The nanobody covered a largely helical surface of a Streptococcus antirestriction protein, where aromatic and glycine residues lay beside a few charged side chains. All structures and binding effects described here were estimated by modelling, and none was tested experimentally.

Target sequence: MEIIATIRDLRIGQDRTVVFPVTKAKVRRLFGLAEDEELHCEIVDSNLKLIKSQDDIGLISTFAELVGAVDEDLVIAVHEVTGYTIRDFVGYGFDFDECSLLPEVTTKRDLGEYWVDAIG

Starting nanobody: EVQLQASGGGLVQAGGSLRLSCAASGRTSNLKVMAWFRQAPGKEREFVTAISLKYGSPSYTDSVKGRFTISRDNAKNTVYLEMNSLKPEDTAVYYCATNDGPRGRGIESVGGYDYWGQGTQVTVSS

Residues were numbered sequentially along each chain, without an antibody numbering scheme. At the start, CDR1 rested on target Gly91 and Tyr92, CDR2 reached from Thr62 to Gly93, and CDR3 lay across Tyr84, Arg87, Asp88, Tyr92 and Phe94. Each trial mutated the incumbent, the best design so far. Below, mutated residues are the binder's, and the residues they touched are the target's.

Trial 1 changed leucine 53 to asparagine in CDR2 and glycine 112 to proline in CDR3. The leucine had no stable contact, and the glycine grazed Tyr92. The pair was predicted to be strongly deleterious, and no reliable complex emerged. Such sparse contacts explained little, although proline may have distorted CDR3.

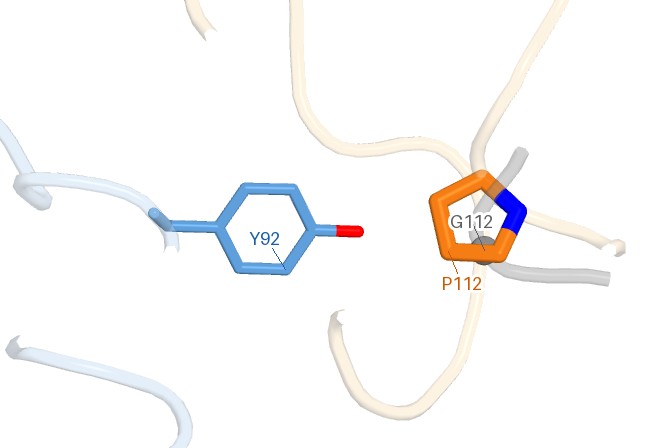
Glycine 112 to proline near target Tyr92, with the old side chain gray, the new one orange and target residues blue. Throughout, dashed lines are the polar contacts of just the one model drawn; the discussion ignores those that don't recur across predictions.

Trial 2 changed serine 52 to aspartate, serine 57 to proline, glycine 106 to alanine and isoleucine 107 to methionine. Ser52 hydrogen-bonded to the Val90 backbone and lay against Gly91, while Ser57 brushed Thr62 and Val90. Gly106 and Ile107 made backbone hydrogen bonds to Tyr92 and Asp88, respectively, and Ile107 also packed on Arg87, Asp88, Gly91 and Tyr92. The predicted effect was strongly negative. The variant could not be placed confidently, perhaps because two loops were disturbed together.

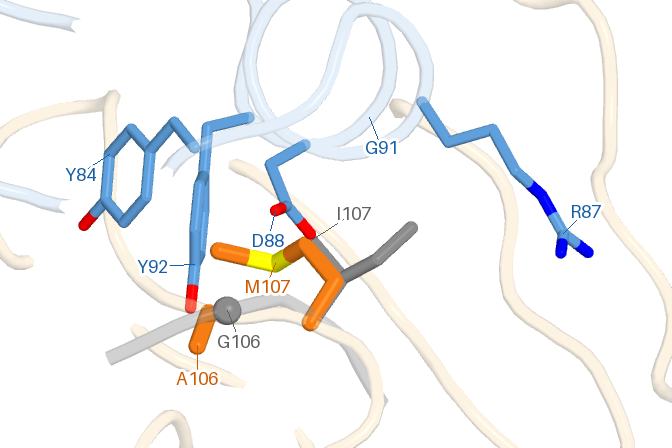
Isoleucine 107 to methionine and glycine 106 to alanine, with target Asp88, Gly91 and Tyr92.

Trial 3 replaced two packing residues, changing tyrosine 55 to histidine and proline 102 to alanine. The tyrosine touched Thr62, Leu66 and Gly93, and the proline Tyr84, Tyr92 and Phe94. This was a far poorer predicted binder, with no dependable pose. Reduced nonpolar contact in both loops may have contributed.

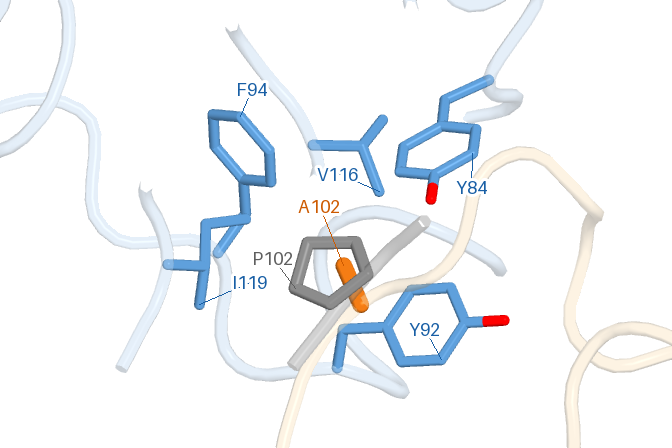
Proline 102 to alanine, with target Tyr84, Tyr92 and Phe94.

Trial 4 changed glycine 104 to isoleucine and glutamate 108 to lysine. The glycine's backbone hydrogen-bonded to Tyr84, and the glutamate formed a salt bridge with Arg87. The mutations were predicted to be highly deleterious and left the pose uncertain. Lysine facing arginine plausibly turned attraction into repulsion.

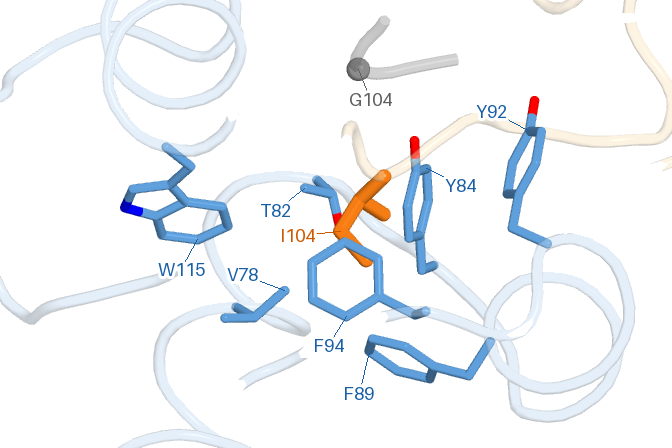
Glycine 104 to isoleucine, with target Thr82, Tyr84 and Trp115.

Trial 5 combined serine 59 to threonine, arginine 103 to phenylalanine, glycine 104 to serine and isoleucine 107 to serine. Ser59 rested on Arg87, Arg103 skimmed Tyr84, Gly104 bonded to that tyrosine, and Ile107 packed around Gly91. A large negative effect was predicted, without a credible complex. Serine probably could not replace the isoleucine's hydrophobic surface, though that mutation was not isolated.

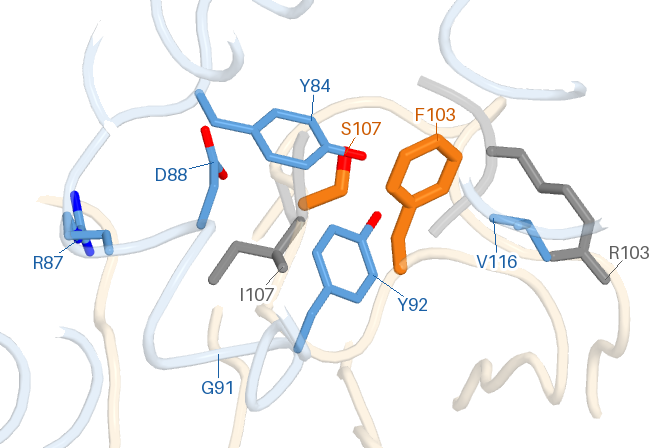
Isoleucine 107 to serine and arginine 103 to phenylalanine, with target Tyr84, Arg87 and Tyr92.

Trial 6 changed tyrosine 55 to methionine, serine 57 to alanine, glycine 106 to threonine and isoleucine 107 to proline. The first two lay by Thr62, and the others made the backbone bonds to Tyr92 and Asp88. The variant was a much poorer predicted binder and lacked a convincing pose. Proline has no amide hydrogen and restricts the chain, so it may have disrupted those bonds.

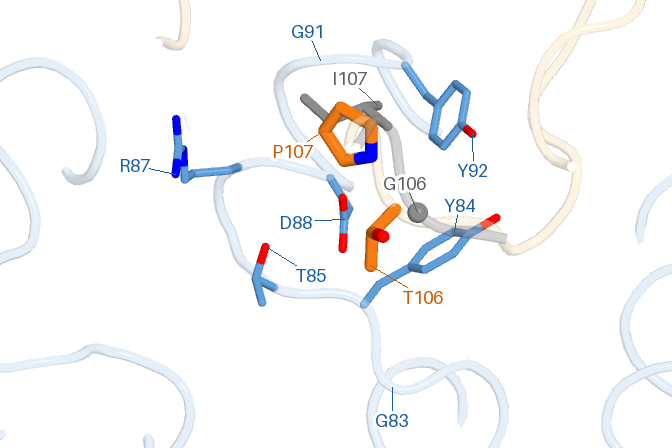
Isoleucine 107 to proline and glycine 106 to threonine, with target Asp88 and Tyr92.

Trial 7 changed serine 57 to asparagine, beside Thr62 and Val90, and isoleucine 107 to glutamine, against Gly91 and Tyr92. The predicted effect was sharply negative, and placement became unreliable. A polar amide may have been ill suited to the surface the isoleucine covered.

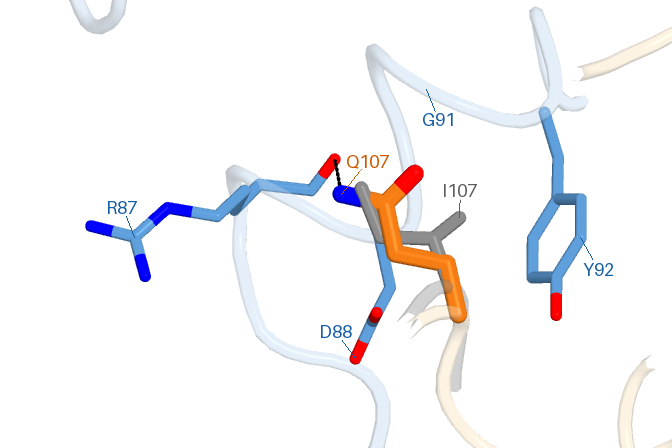
Isoleucine 107 to glutamine, with target Arg87, Asp88, Gly91 and Tyr92.

Trial 8 changed serine 52 to arginine and glycine 106 to alanine, at residues that hydrogen-bonded to Val90 and Tyr92, respectively. The combination was predicted to be severely deleterious. No trustworthy pose was found, possibly because these close approaches left little room for larger side chains.

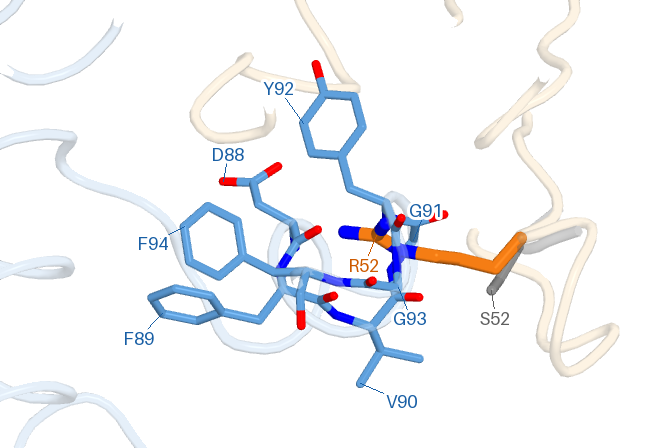
Serine 52 to arginine, with target Val90, Gly91 and Tyr92.

Trial 9 changed leucine 53 to arginine, lysine 54 to threonine, glycine 104 to leucine and isoleucine 107 to arginine. Leu53 lacked a steady partner, Lys54 grazed Gly93, Gly104 bonded to Tyr84, and Ile107 packed from Arg87 to Tyr92. The result was a far poorer predicted binder with an unresolved pose. Placing an arginine beside target Arg87 was one possible cause.

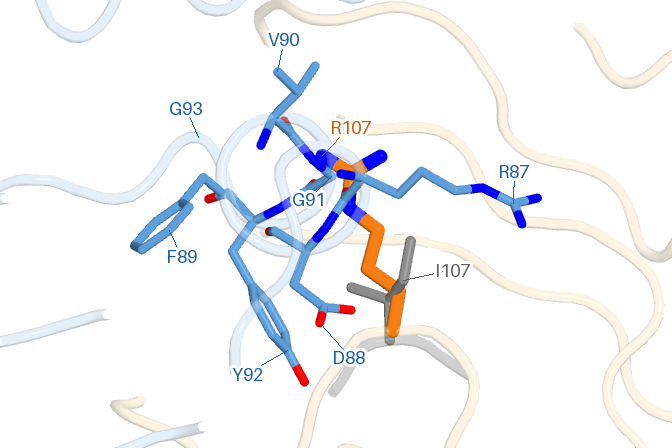
Isoleucine 107 to arginine, with target Arg87, Asp88 and Tyr92.

Trial 10 changed valine 33 to alanine in CDR1, serine 57 to aspartate, proline 102 to serine and glycine 104 to proline. Val33 packed on Gly91 and Tyr92, Ser57 brushed Thr62 and Val90, Pro102 met three aromatic rings, and Gly104 bonded to Tyr84. The set was predicted to be roughly neutral and was not retained. Asp57 hydrogen-bonded to Thr62 and packed on it and Val90, whereas the other three new residues made only glancing contacts. Binder Arg103 took over backbone bonding to Tyr84, and framework Tyr60 lost its bond to Arg87. Gains and losses apparently cancelled.

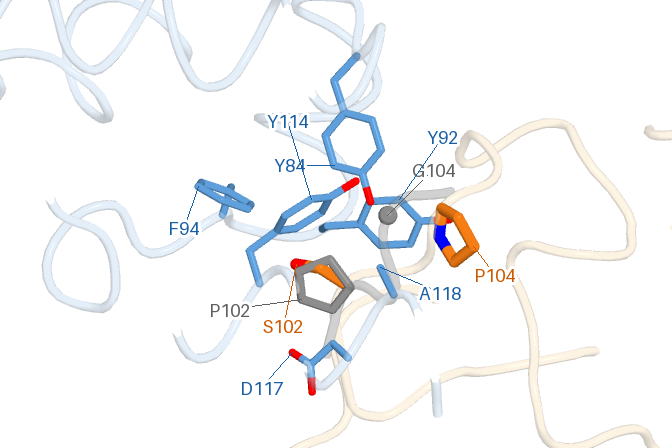
Proline 102 to serine and glycine 104 to proline, with target Tyr84, Tyr92 and Phe94.

Trial 11 changed serine 52 to aspartate, at the bond to the Val90 backbone, and lysine 54 to arginine, at a faint contact with Gly93. The predicted effect was strongly negative, with no secure pose. Aspartate seemed the likelier cause, since it is larger than serine and cannot ordinarily donate a side-chain hydrogen bond to a carbonyl.

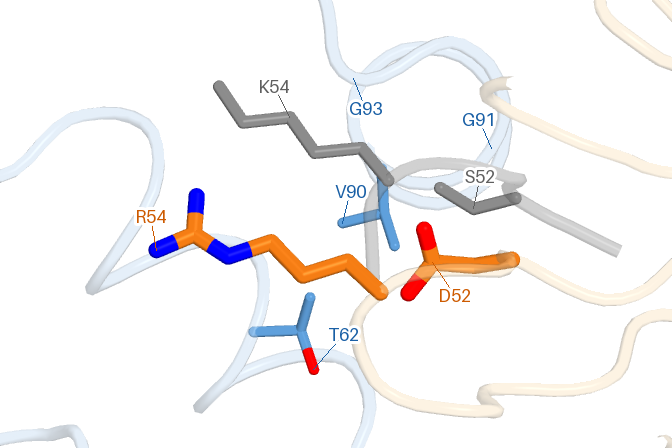
Serine 52 to aspartate and lysine 54 to arginine, with target Val90, Gly91 and Gly93.

Trial 12 changed asparagine 99 to arginine and glycine 112 to leucine, two CDR3 residues that only brushed Tyr92. These were predicted to be highly deleterious, and the complex became uncertain. The contacts offered no clear explanation, though added bulk might have reshaped the loop.

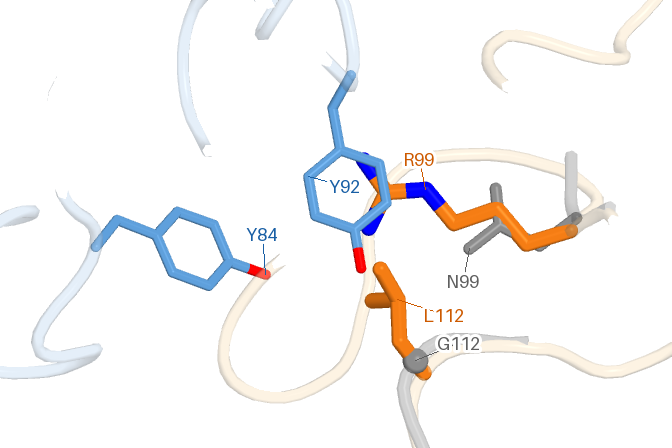
Asparagine 99 to arginine and glycine 112 to leucine, with target Tyr84 and Tyr92.

Trial 13 combined serine 52 to aspartate, serine 57 to asparagine, proline 102 to aspartate and glutamate 108 to threonine. The serines lay by Val90, the proline against the aromatic rings, and the glutamate opposite Arg87. A much poorer predicted binder resulted, without a reliable pose. Losing the salt bridge or burying new charges could have been responsible.

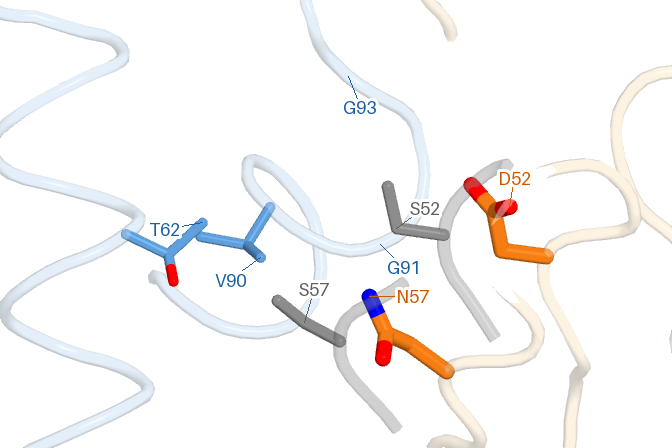
Serine 52 to aspartate and serine 57 to asparagine, with target Thr62, Val90 and Gly91.

Trial 14 changed glycine 106 to aspartate and glycine 112 to leucine. The former bonded to Tyr92 through its backbone, and the latter grazed it. The predicted effect was large and negative, and no confident placement emerged. Position 106 may have required glycine's small size or backbone freedom.

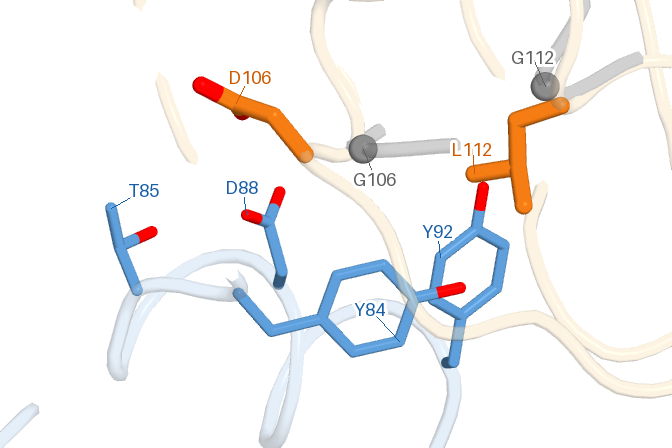
Glycine 106 to aspartate and glycine 112 to leucine, with target Asp88 and Tyr92.

Trial 15 changed glycine 101 to arginine and glycine 104 to phenylalanine in CDR3. Gly101 had no consistent contact, while Gly104 made its backbone bond to Tyr84. The pair was predicted to be beneficial and became the incumbent. Phe104 packed on Thr82, and Arg101 lightly touched Tyr92 and Gly120. Binder Arg103 gained backbone bonds to Tyr84 and Tyr92, Arg105 lost its bond to Tyr92, and Ser52 added packing on Val90. Aromatic packing and a resettled loop probably helped, although the two mutations were not separated.

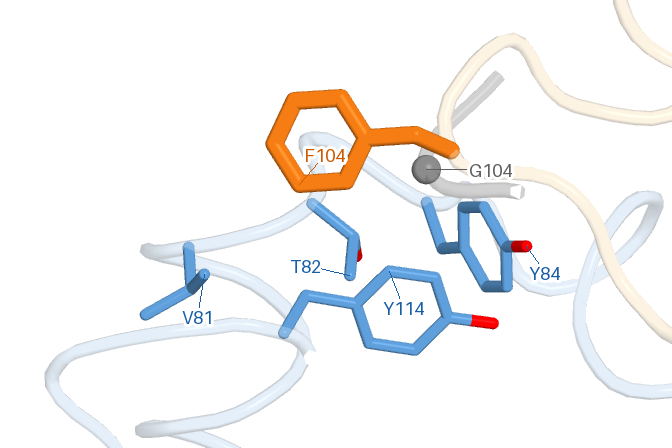
Glycine 104 to phenylalanine, with target Val81, Thr82 and Tyr84.

Trial 16 changed serine 59 to arginine and glycine 106 to phenylalanine in the new incumbent, where the serine just touched Arg87 and the glycine still bonded to Tyr92. The variant was predicted to be strongly deleterious and had no dependable pose. Repulsion from Arg87 or crowding at position 106 were both plausible.

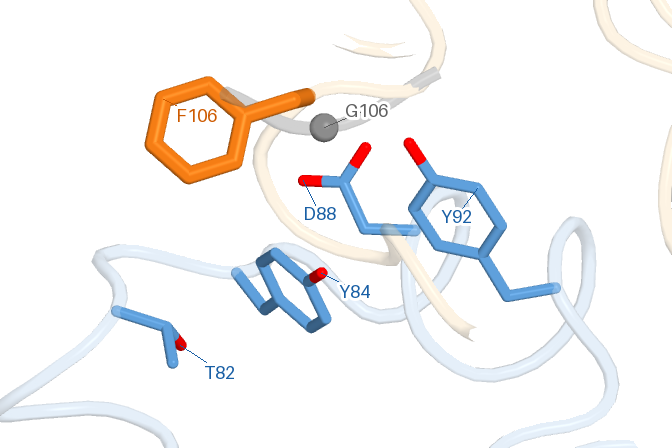
Glycine 106 to phenylalanine, with target Tyr84, Asp88 and Tyr92.

Trial 17 changed tyrosine 55 to leucine, serine 57 to phenylalanine, arginine 105 to tyrosine and glycine 112 to alanine. Tyr55 packed on Thr62, Leu66 and Gly93, and Ser57 skimmed Thr62 and Val90. Arg105 now had no steady contact, while Gly112 made a backbone bond to Tyr92. The predicted effect was positive, and all four were kept. Leu55 packed on Val90 and Gly93, and Phe57 covered Gly58, Leu59, Thr62 and Val90. Tyr105 bonded to Tyr92 through its backbone, whereas Ala112 merely brushed it. Binder Ser52 and Lys54 gained hydrogen bonds to the Gly91 and Gly93 backbones, respectively, while Lys32, Val33 and Ser52 lost some packing. Broader hydrophobic coverage by CDR2 was a likely contributor, though no mutation could be credited alone.

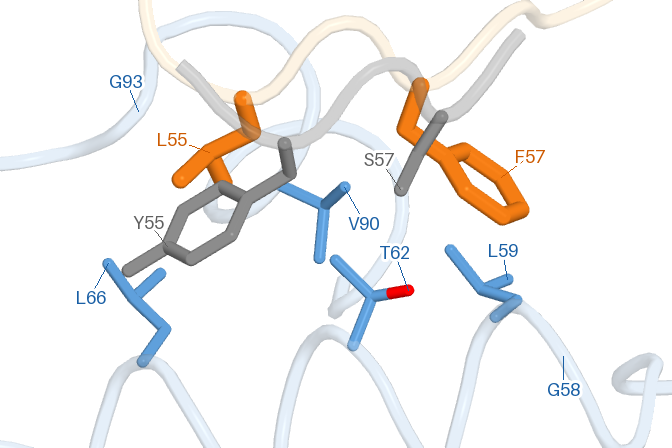
Tyrosine 55 to leucine and serine 57 to phenylalanine, with target Leu59, Thr62, Val90 and Gly93.

The best design carried the six mutations from trials 15 and 17. It was a far better predicted binder than the start, with a moderately confident interface.

Final nanobody: EVQLQASGGGLVQAGGSLRLSCAASGRTSNLKVMAWFRQAPGKEREFVTAISLKLGFPSYTDSVKGRFTISRDNAKNTVYLEMNSLKPEDTAVYYCATNDRPRFYGIESVGAYDYWGQGTQVTVSS

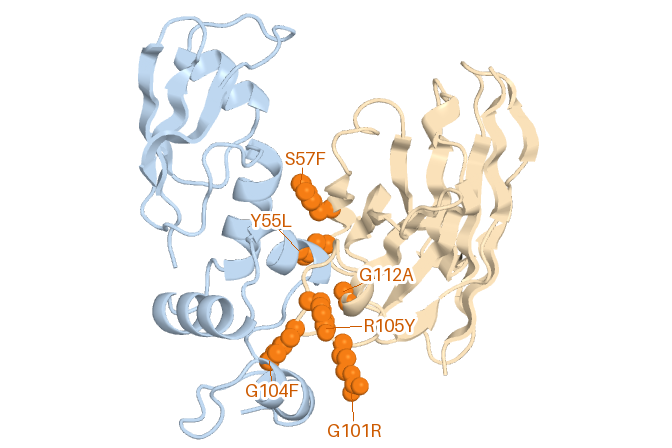
The final complex, with the target pale blue, the binder pale orange and side chains differing from the start as orange spheres.

The predictions favored a binder that gripped the target's Arg87 to Phe94 stretch, with hydrophobic contacts on either side. Binder Ser52 and Lys54 hydrogen-bonded to the target backbone, Val33, Pro102 and Ile107 packed around Tyr92, and Glu108, Ser59 and the Tyr60 backbone engaged Arg87. The backbones of binder residues 103, 105 and 107 bonded to Tyr84, Tyr92 and Asp88. On one flank, Leu55 and Phe57 covered the region around Val90 and Thr62. On the other, Phe104 ultimately packed against target Val81, Thr82, Lys108, Arg109, Leu111, Gly112 and Trp115.

The models thus favored aromatic side chains at binder positions 57 and 104, a small hydroxyl at 52, a branched hydrophobe at 107, an acid at 108 and a small residue at 112. They argued against new positive charge near target Arg87 and against replacing binder Ser52, Gly106 or Ile107, since every variant that did so was a far poorer predicted binder. Because mutations always came in groups, each preference remained an inference.